The target is a GDSL-type esterase/lipase family protein from Ruminococcus gnavus.

Target sequence: MYNRGVGGFTTDDMLENMDVQVFDTEPSKIFINIGTNDISNPSISFEEALTHTITNYEKILVQTKEKLPETQVYMMAYYPVKEDAPLPKGEWGRTMFKNRNNTNIPIANEEVKKLADKFGYTYIDVNNGLTDVNGNLKEEYTIEGVHMYANAYRCVLENLKQYL

Starting binder sequence: MDEEDREIIELLLELLLALLSGDEEEYEELLEEFEDVFGNFEFYPEPDDAAYATIQLPNGEKIKILMAFNVPR

In silico complex, binder last:
């Protein structure tokens, strides 16, 4: 079941809803994973998608620091994908790993880590246990190489627990 | 972290897992338990795009979690 349009929740969507999504509850800690669906945009290059993602992410962090200066923010690494999964037919099969692949994801994660450092926030690599020996998202964790099943999210949440 | 805080965190994690897995029945059951005990949970009007949760710990501290789903493209 896919979301409409570009597919999935993006940094643009978050910026449109900052009061509701971030500020109204005045949290002392925020754990966030955002930008994976911006990065995947097949209509532009990875460099363009990453620049857009990080620019918007920085805007999110600026607003958060201004509105909630005492809040601790924990920024999560993006999940790996299974690039060696059988490709679906059609447009999906041609574009699914164009930008969001296991070569580019670590590059994006490094930029997220740099943003965390810039703002005095914490970067969390939640991906321990998600990958096989080849660095691909485990076959049992994904439908088609991108969408993760509940058992994958359980692994992510177990890794997150130590920071809560 | 004391035992009560740990129990709250474990319940939060089960709620988030139910949400992320799309188990609507489990989510509703856990949500009722959490709202009776721990306070408000927020779900954004664009469901299926991200999991959002806010939990208030007994010490008054609020934690917000936002996790965008990986959506195939």
């Amino acid at each position: 079941m896919y979301n409409r349009g570009v597919g999935g929740f993006t940094t643009d969507d978050m910026l449109e809803n900052m009061d509701v999504q971030v500020f109204d509850t005045e949290p002392s800690k925020i754990f966030i994973n955002i930008g994976t669906n911006d990065i995947s945009n097949p209509s532009i290059s990875f460099e363009e998608a990453l620049t857009h993602t990080i620019t918007n992410y920085e805007k999110i962090l600026v607003q958060t620091k201004e509105k909630l200066p005492e809040t601790q923010v924990y920024m999560m690494a993006y999940y790996p994908v299974k690039e060696d999964a059988p490709l679906p037919k059609g447009e999906w099969g041609r574009t699914m790993f164009k930008n969001r692949n296991n070569t580019n994801i670590p590059i994006a994660n490094e930029e997220v880590k740099k943003l965390a450092d810039k703002f005095g926030y914490t970067y969390i690599d939640v991906n321990n246990g998600l990958t096989d020996v080849n660095g691909n998202l485990k076959e049992e964790y994904t439908i088609e190489g991108v969408h993760m099943y509940a058992n994958a999210y359980r692994c992510v949440l177990e890794n997150l627990k130590q920071y809560l | 972290m004391d035992e009560e805080d740990r129990e709250i965190i474990e319940l939060l994690l089960e709620l988030l897992l139910a949400l992320l897995s799309g188990d609507e029945e489990e989510y509703e059951e856990l949500l009722e338990e959490f709202e009776d005990v721990f306070g408000n949970f927020e779900f954004y009007p664009e469901p299926d795009d991200a999991a959002y949760a806010t939990i208030q710990l007994p010490n008054g501290e609020k934690i917000k979690i936002l996790m965008a789903f990986n959506v195939p493209r």

All structures and binding effects here are model predictions, and experiments could show otherwise.

## Design 1: positions 16 and 17

Changing binder leucine 16 to phenylalanine and leucine 17 to methionine is expected to make little difference relative to the starting binder, the initial reference. Both sit on the binder's first helix. Phe16 rests against target Leu157 as the leucine does, while Met17 keeps target Ala150 and Arg154 but loses Tyr153. This patch appears to tolerate other nonpolar shapes without rewarding them. Neither change is kept.

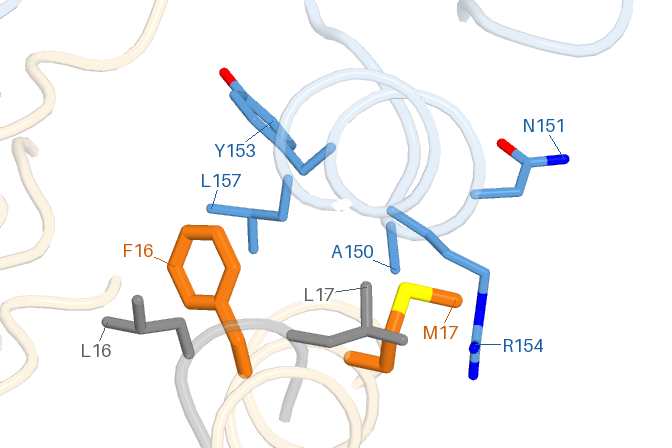
Leucine 16 to phenylalanine and leucine 17 to methionine, with old side chains gray, new ones orange, and target Ala150, Tyr153, Arg154 and Leu157 blue. Dashes in these pictures mark polar contacts in a single prediction; only those that persist from model to model count as bonds in the text.

## Design 2: positions 10 and 71

Glutamate 10 to leucine, combined with valine 71 to lysine, is expected to hurt. On the helix, Leu10 still touches target Lys161 but cannot form the glutamate's salt bridge. In the binder's terminal loop, Lys71 retains the backbone hydrogen bonds to target Asn37 and Arg100 but gives up packing against Gly7 and Asn37. Either loss could be responsible, and the reference stands.

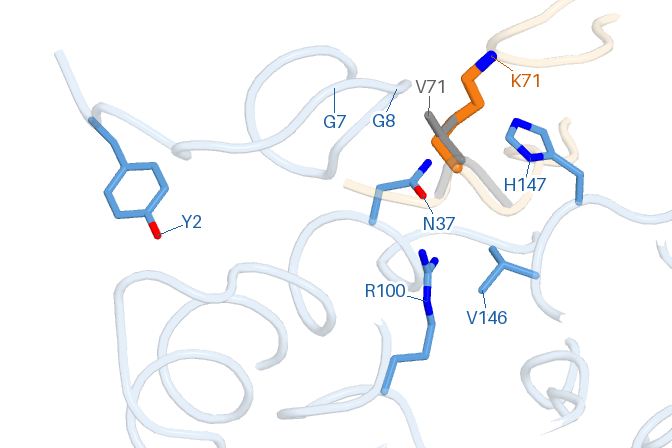
Valine 71 to lysine, with target Gly7, Gly8, Asn37 and Arg100.

## Design 3: position 52

Tyrosine 52 to phenylalanine is expected to help. On the binder's second strand, the tyrosine contacts only target Gln21, whereas the phenylalanine also reaches Phe9 and Met14. Binder Leu66 gains target Val22 and Ile32, and binder Ile63 gains target Leu164. Removing the polar hydroxyl probably suits these largely nonpolar surroundings. This design becomes the reference.

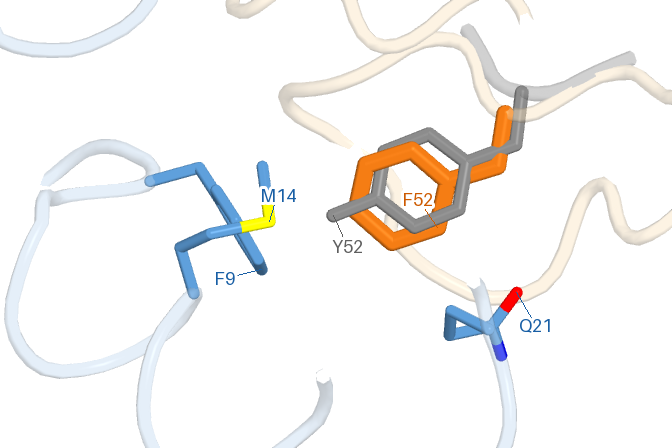
Tyrosine 52 to phenylalanine, beside target Phe9, Met14 and Gln21.

## Design 4: positions 14 and 62

No appreciable effect is expected from glutamate 14 to glutamine together with lysine 62 to tyrosine. Neutralizing helix position 14 removes its salt bridge to target Arg154. On the third strand, Tyr62 lies against target Thr25 and Pro27 and keeps the backbone bonds to Ser28, although hydrogen bonds to Thr25 and Lys29 disappear. The lost interactions may be dispensable or offset by the ring's packing. The reference is unchanged.

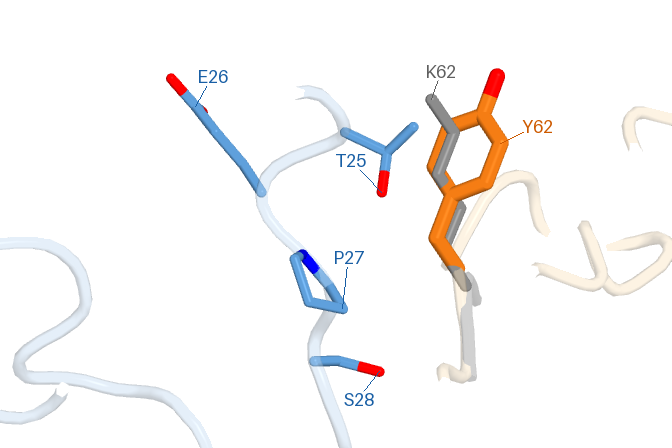
Lysine 62 to tyrosine, with target Thr25, Glu26, Pro27 and Ser28.

## Design 5: positions 57 and 71

Leucine 57 to aspartate with valine 71 to leucine is expected to hurt greatly. In the reference, Leu57 on the second strand only grazes target Leu164, while Val71 fits against target Gly8 and Asn37. The variant cannot be placed reliably on the target, so its contacts offer no explanation. A charge at 57 might disturb the binder's fold, or leucine might fit poorly at 71. Both changes are discarded.

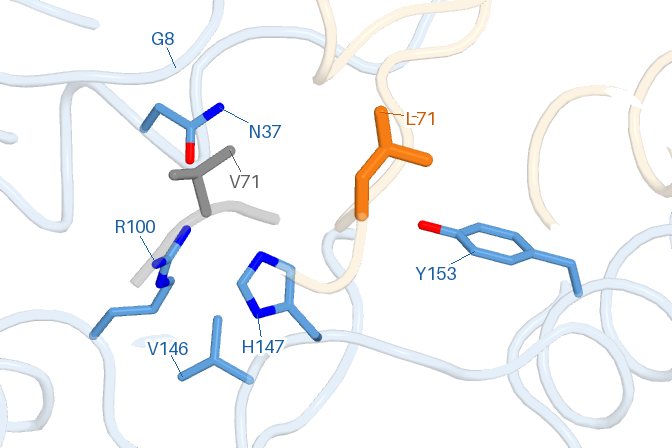
Valine 71 to leucine, overlaid on the reference pose, with target Gly8, Asn37, Arg100 and Val146.

## Design 6: position 64

On its own, lysine 64 to glutamate is expected to hurt severely. Lys64 lies in the third strand, where its backbone pairs with target Lys29 and Phe31. It also hydrogen-bonds to the backbone of target Gln21 and contacts Pro27 and Ile30. No dependable binding geometry emerges with glutamate. A plausible reason is that this shorter, negative side chain cannot donate a hydrogen bond to a backbone carbonyl. Lys64 stays.

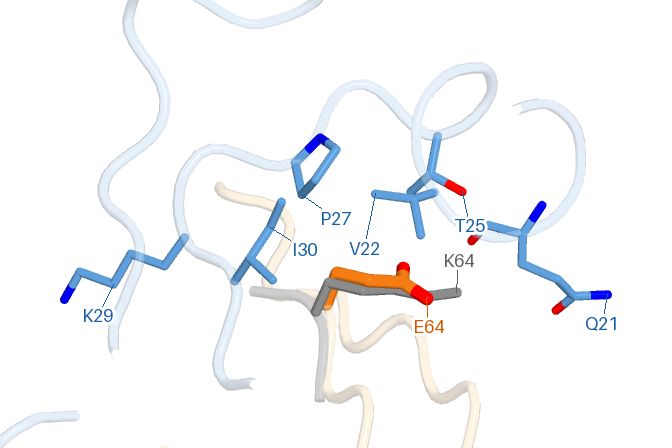
Lysine 64 to glutamate, with target Gln21, Pro27, Lys29 and Ile30.

## Design 7: positions 12 and 66

Together, leucine 12 to serine and leucine 66 to valine are expected to help. Helix position 12 has no persistent target contact with either residue. Val66 preserves the third strand's backbone pairing with target Phe31 and Asn33 and still touches Met14 and Ile32, though no longer Val22. The contacts do not explain the gain. Valine's preference for strands may contribute, but the changes are not tested separately. Both enter the reference.

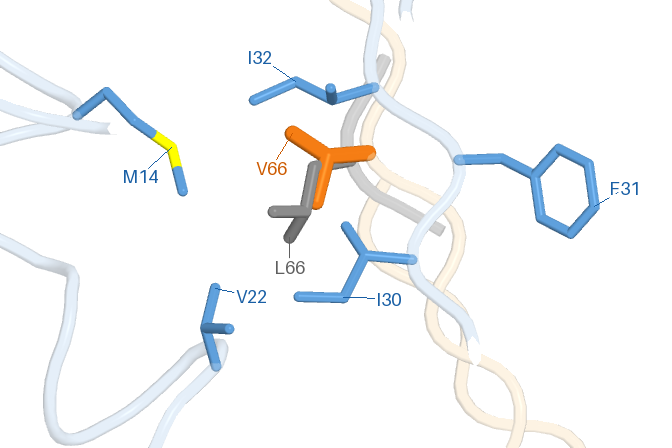
Leucine 66 to valine, among target Met14, Val22, Phe31 and Ile32.

## Design 8: positions 49 and 69

Aspartate 49 to glutamate plus phenylalanine 69 to tyrosine is expected to leave binding much as it is. Both are conservative changes in binder loops. Glu49 stays against target Phe9 but loses Gly8, and Tyr69 keeps its backbone bond to target Asn37 but loses Tyr153. Those packing contacts seem to contribute little, and neither change is carried forward.

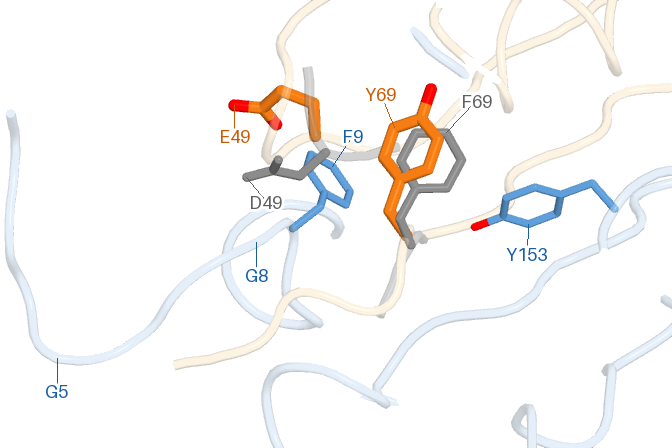
Aspartate 49 to glutamate and phenylalanine 69 to tyrosine, with target Gly8, Phe9 and Tyr153.

## Design 9: position 62

Lysine 62 to phenylalanine is expected neither to help nor to hurt. The ring covers target Thr25 and Pro27 as the lysine does, and the backbone bonds to Ser28 persist. Together with design 4, this suggests that binder position 62 supplies backbone pairing and some packing, with no need for a positive charge. The reference keeps its lysine.

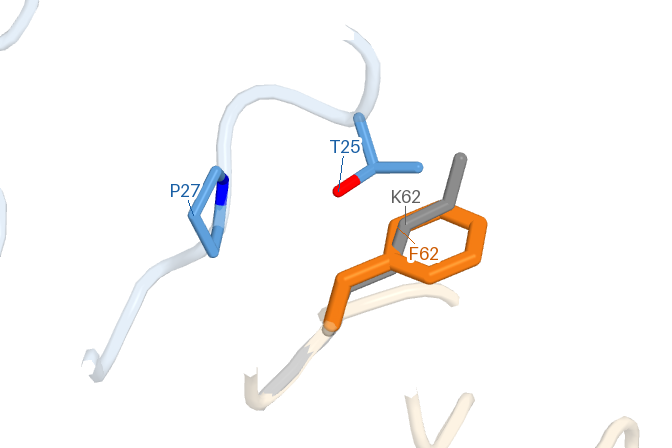
Lysine 62 to phenylalanine, next to target Thr25 and Pro27.

## Design 10: positions 13 and 63

Pairing leucine 13 to tyrosine with isoleucine 63 to methionine is expected to hurt substantially. In the reference, these helix and strand residues converge on target Leu164. Tyr13 exchanges that contact for target Leu157, while Met63 loses target Phe31. A bulky, partly polar ring and a flexible, unbranched chain may disrupt a closely fitted hydrophobic cluster, though their separate costs are unknown. Neither is adopted.

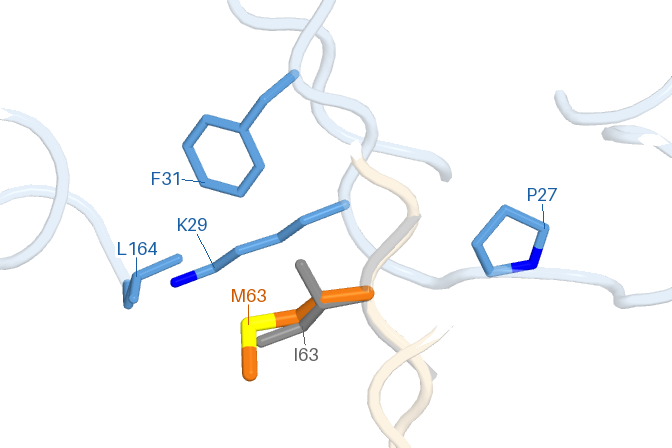
Isoleucine 63 to methionine, with target Pro27, Lys29, Phe31 and Leu164.

## Design 11: positions 10 and 13

Glutamate 10 to phenylalanine and leucine 13 to methionine are jointly expected to hurt greatly. Phe10 lies against target Leu157 and Lys161, but the salt bridge to Lys161 is gone. Met13 touches target Leu157 in place of Lys161 and Leu164. Binder Leu16, Leu20 and Ile63 also lose hydrophobic contacts as new contacts appear elsewhere, which suggests that the helix shifts on the target. The reference is retained.

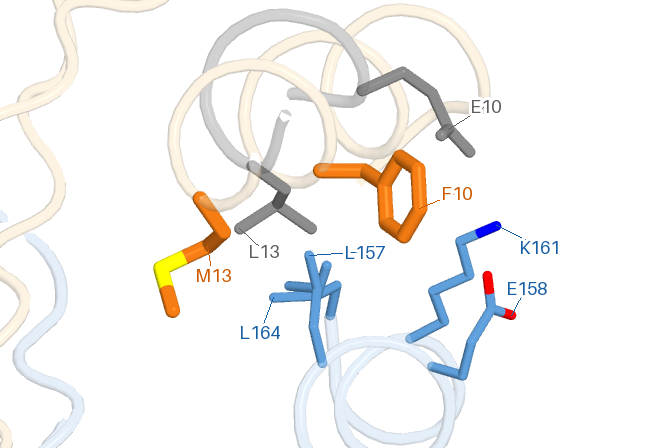
Glutamate 10 to phenylalanine and leucine 13 to methionine, with target Leu157, Glu158, Lys161 and Leu164.

## Design 12: positions 66 and 69

The expected effect of valine 66 to threonine with phenylalanine 69 to valine is negligible. Thr66 maintains backbone pairing with target Phe31 and Asn33 but loses packing against Met14 and Ile32. Val69 preserves the loop's contacts with target Asn37 and Tyr153. Threonine shares valine's branched, strand-favoring shape, which may matter more at 66 than the lost packing. The reference remains the same.

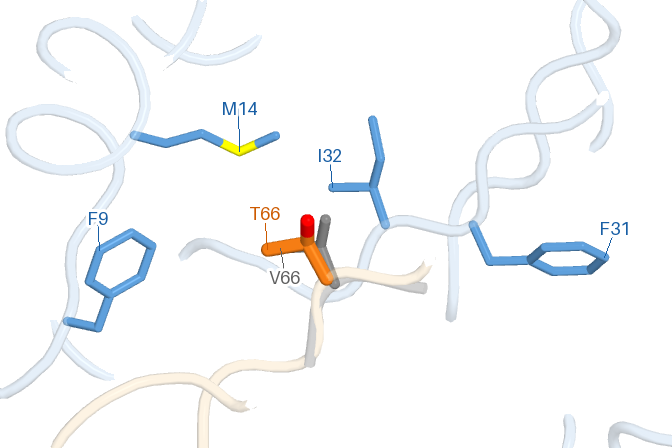
Valine 66 to threonine, with target Phe9, Met14, Phe31 and Ile32.

## Design 13: position 16

Changing leucine 16 to tyrosine is expected to hurt. Either residue contacts target Leu157 from the helix, so the contacts do not account for the decline. Because phenylalanine is tolerated here in design 1, albeit alongside another change, the cost may come from placing a hydroxyl in a nonpolar site. Leu16 is kept.

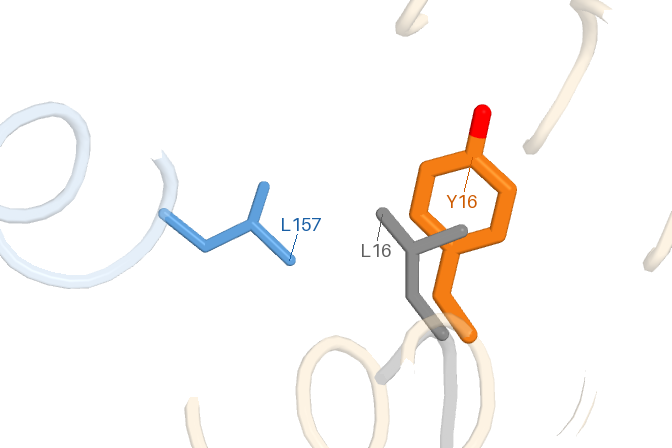
Leucine 16 to tyrosine, beside target Leu157.

## Design 14: position 52

Phenylalanine 52 to tyrosine, a return to the starting residue, is expected to hurt. Tyr52 touches target Phe9 and Gln21 but loses Met14, and binder Val66 loses target Ile32. The result mirrors design 3 in a newer background, strengthening the inference that the hydroxyl is unfavorable here. The reference keeps Phe52.

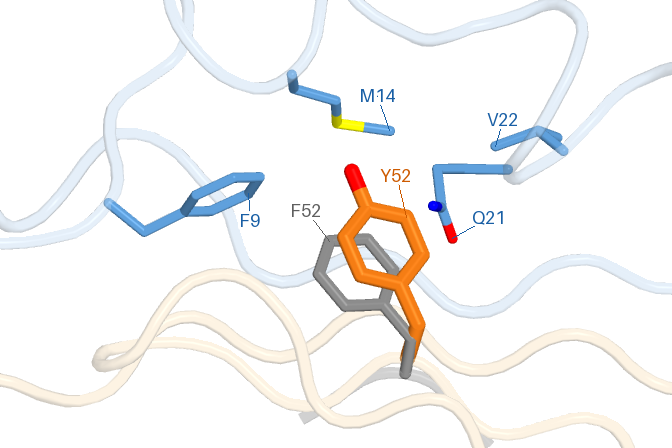
Phenylalanine 52 to tyrosine, with target Phe9, Met14, Gln21 and Val22.

## Design 15: position 52

Phenylalanine 52 to leucine is expected to help. The smaller residue keeps only target Gln21, so direct contact with Phe9 and Met14 cannot explain the preferences at this position. Elsewhere, binder Asp49 gains a hydrogen bond to the backbone of target Phe9, and binder Met67 gains target Asn33 and Met76. A compact nonpolar side chain may let neighboring segments settle more favorably. Leu52 joins the reference.

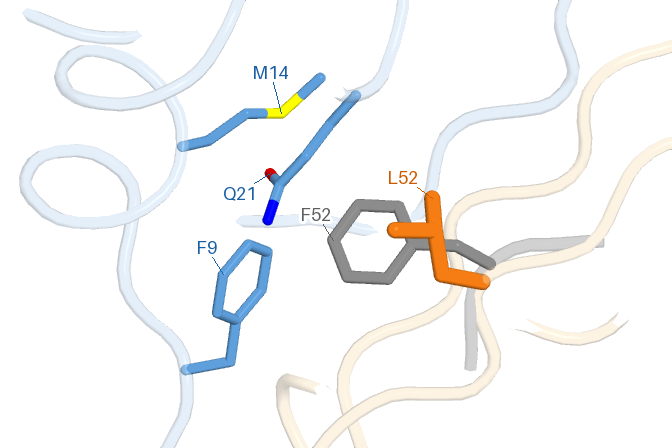
Phenylalanine 52 to leucine, with target Phe9, Met14 and Gln21.

## Design 16: position 63

The single change of isoleucine 63 to threonine is expected to hurt sharply. Thr63 still meets target Lys29 and Phe31 but no longer reaches Leu164, and neighboring binder Lys64 loses target Ile30. Since threonine preserves the branching, reduced size and added polarity are the likely causes. Design 10 is also consistent with a need to span target Phe31 and Leu164. Ile63 stays.

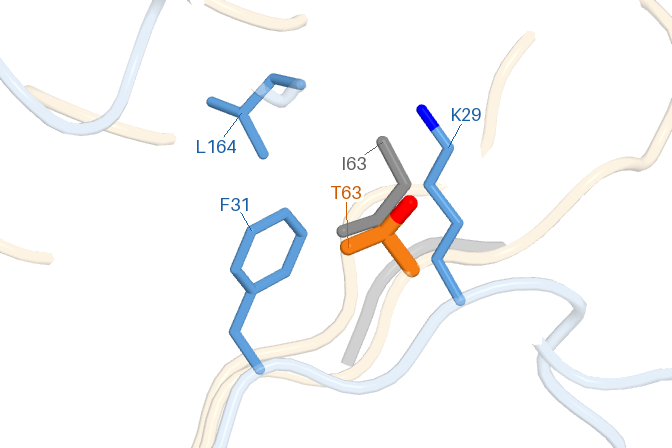
Isoleucine 63 to threonine, with target Lys29, Phe31 and Leu164.

## Design 17: positions 10 and 50

Combining glutamate 10 to arginine with alanine 50 to glutamate is expected to hurt severely. In the current reference, Glu10 makes only marginal contact with target Lys161, while Ala50 on the second strand sits against target Phe9. The variant has no reliably predicted placement. Arginine might repel target Lys161, or glutamate might crowd a charge against Phe9, but the cause is unresolved. Both changes are dropped.

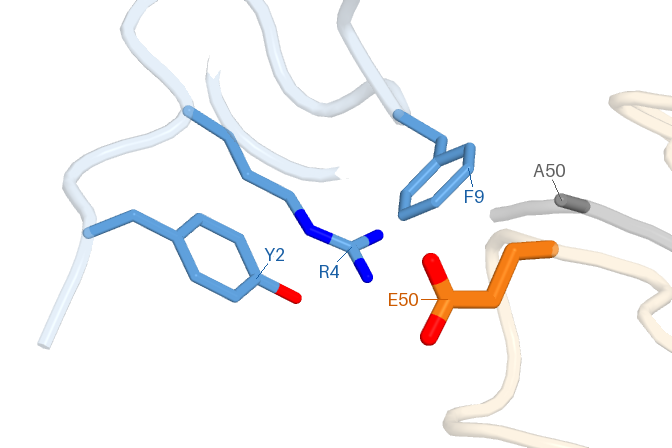
Alanine 50 to glutamate, with target Tyr2, Arg4 and Phe9.

## Design 18: position 68

Alanine 68 to lysine is expected to hurt greatly. At the end of the third strand, Ala68 fits against target Phe9 and Ile34. Lysine keeps the backbone pairing with target Asn33 but contacts Thr36 and Asn37 instead, bringing its positive charge near Arg100. Binder Phe69 also loses its backbone bond to target Asn37. Bulk and charge repulsion probably both contribute, and Ala68 is retained.

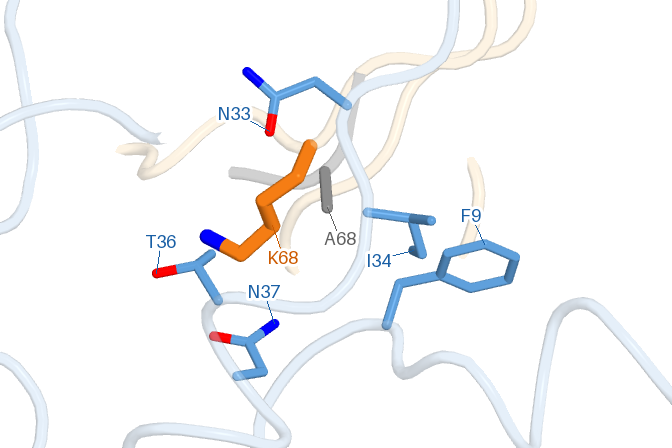
Alanine 68 to lysine, with target Phe9, Asn33, Ile34, Thr36 and Asn37.

## Final design and target preferences

Design 15 is the best overall and is predicted to bind far better than the starting binder. It carries leucine 12 to serine, tyrosine 52 to leucine and leucine 66 to valine.

Final binder sequence: MDEEDREIIELSLELLLALLSGDEEEYEELLEEFEDVFGNFEFYPEPDDAALATIQLPNGEKIKIVMAFNVPR

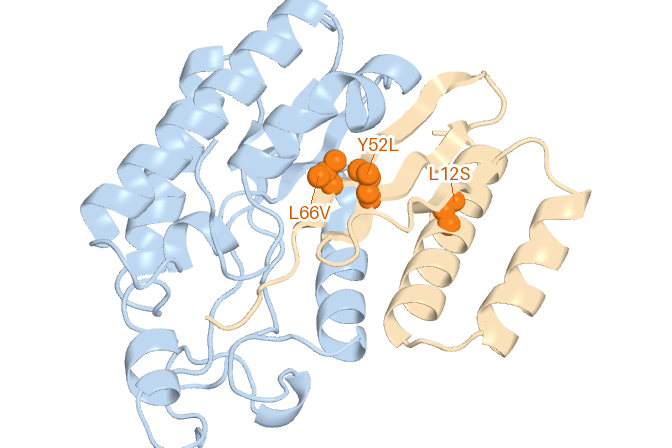
The final complex, with the target pale blue, the binder pale orange and side chains that differ from the start as orange spheres.

The predictions favor a binder whose strand at positions 62 to 68 pairs with the target backbone from Ser28 to Asn33. Along it, they favor isoleucine at 63, lysine at 64 and a small residue such as alanine at 68. Valine or threonine appears to suit 66, and 62 accepts aromatic rings. On the second strand, position 52 prefers leucine to phenylalanine, and phenylalanine to tyrosine.

On the helix, the favored arrangement uses nonpolar side chains at 9, 13, 16, 17 and 20 to cover target Tyr153, Leu157 and Leu164. The binder's terminal loop, including Val71, adds hydrogen bonds to target Thr36, Asn37 and Arg100.

The clearest predicted liabilities are tyrosine at binder positions 16 or 52, threonine at 63, glutamate at 64 and lysine at 68. Keeping Glu10, Leu13, Ala50, Leu57 and Val71 also looks prudent, although that evidence comes only from paired changes.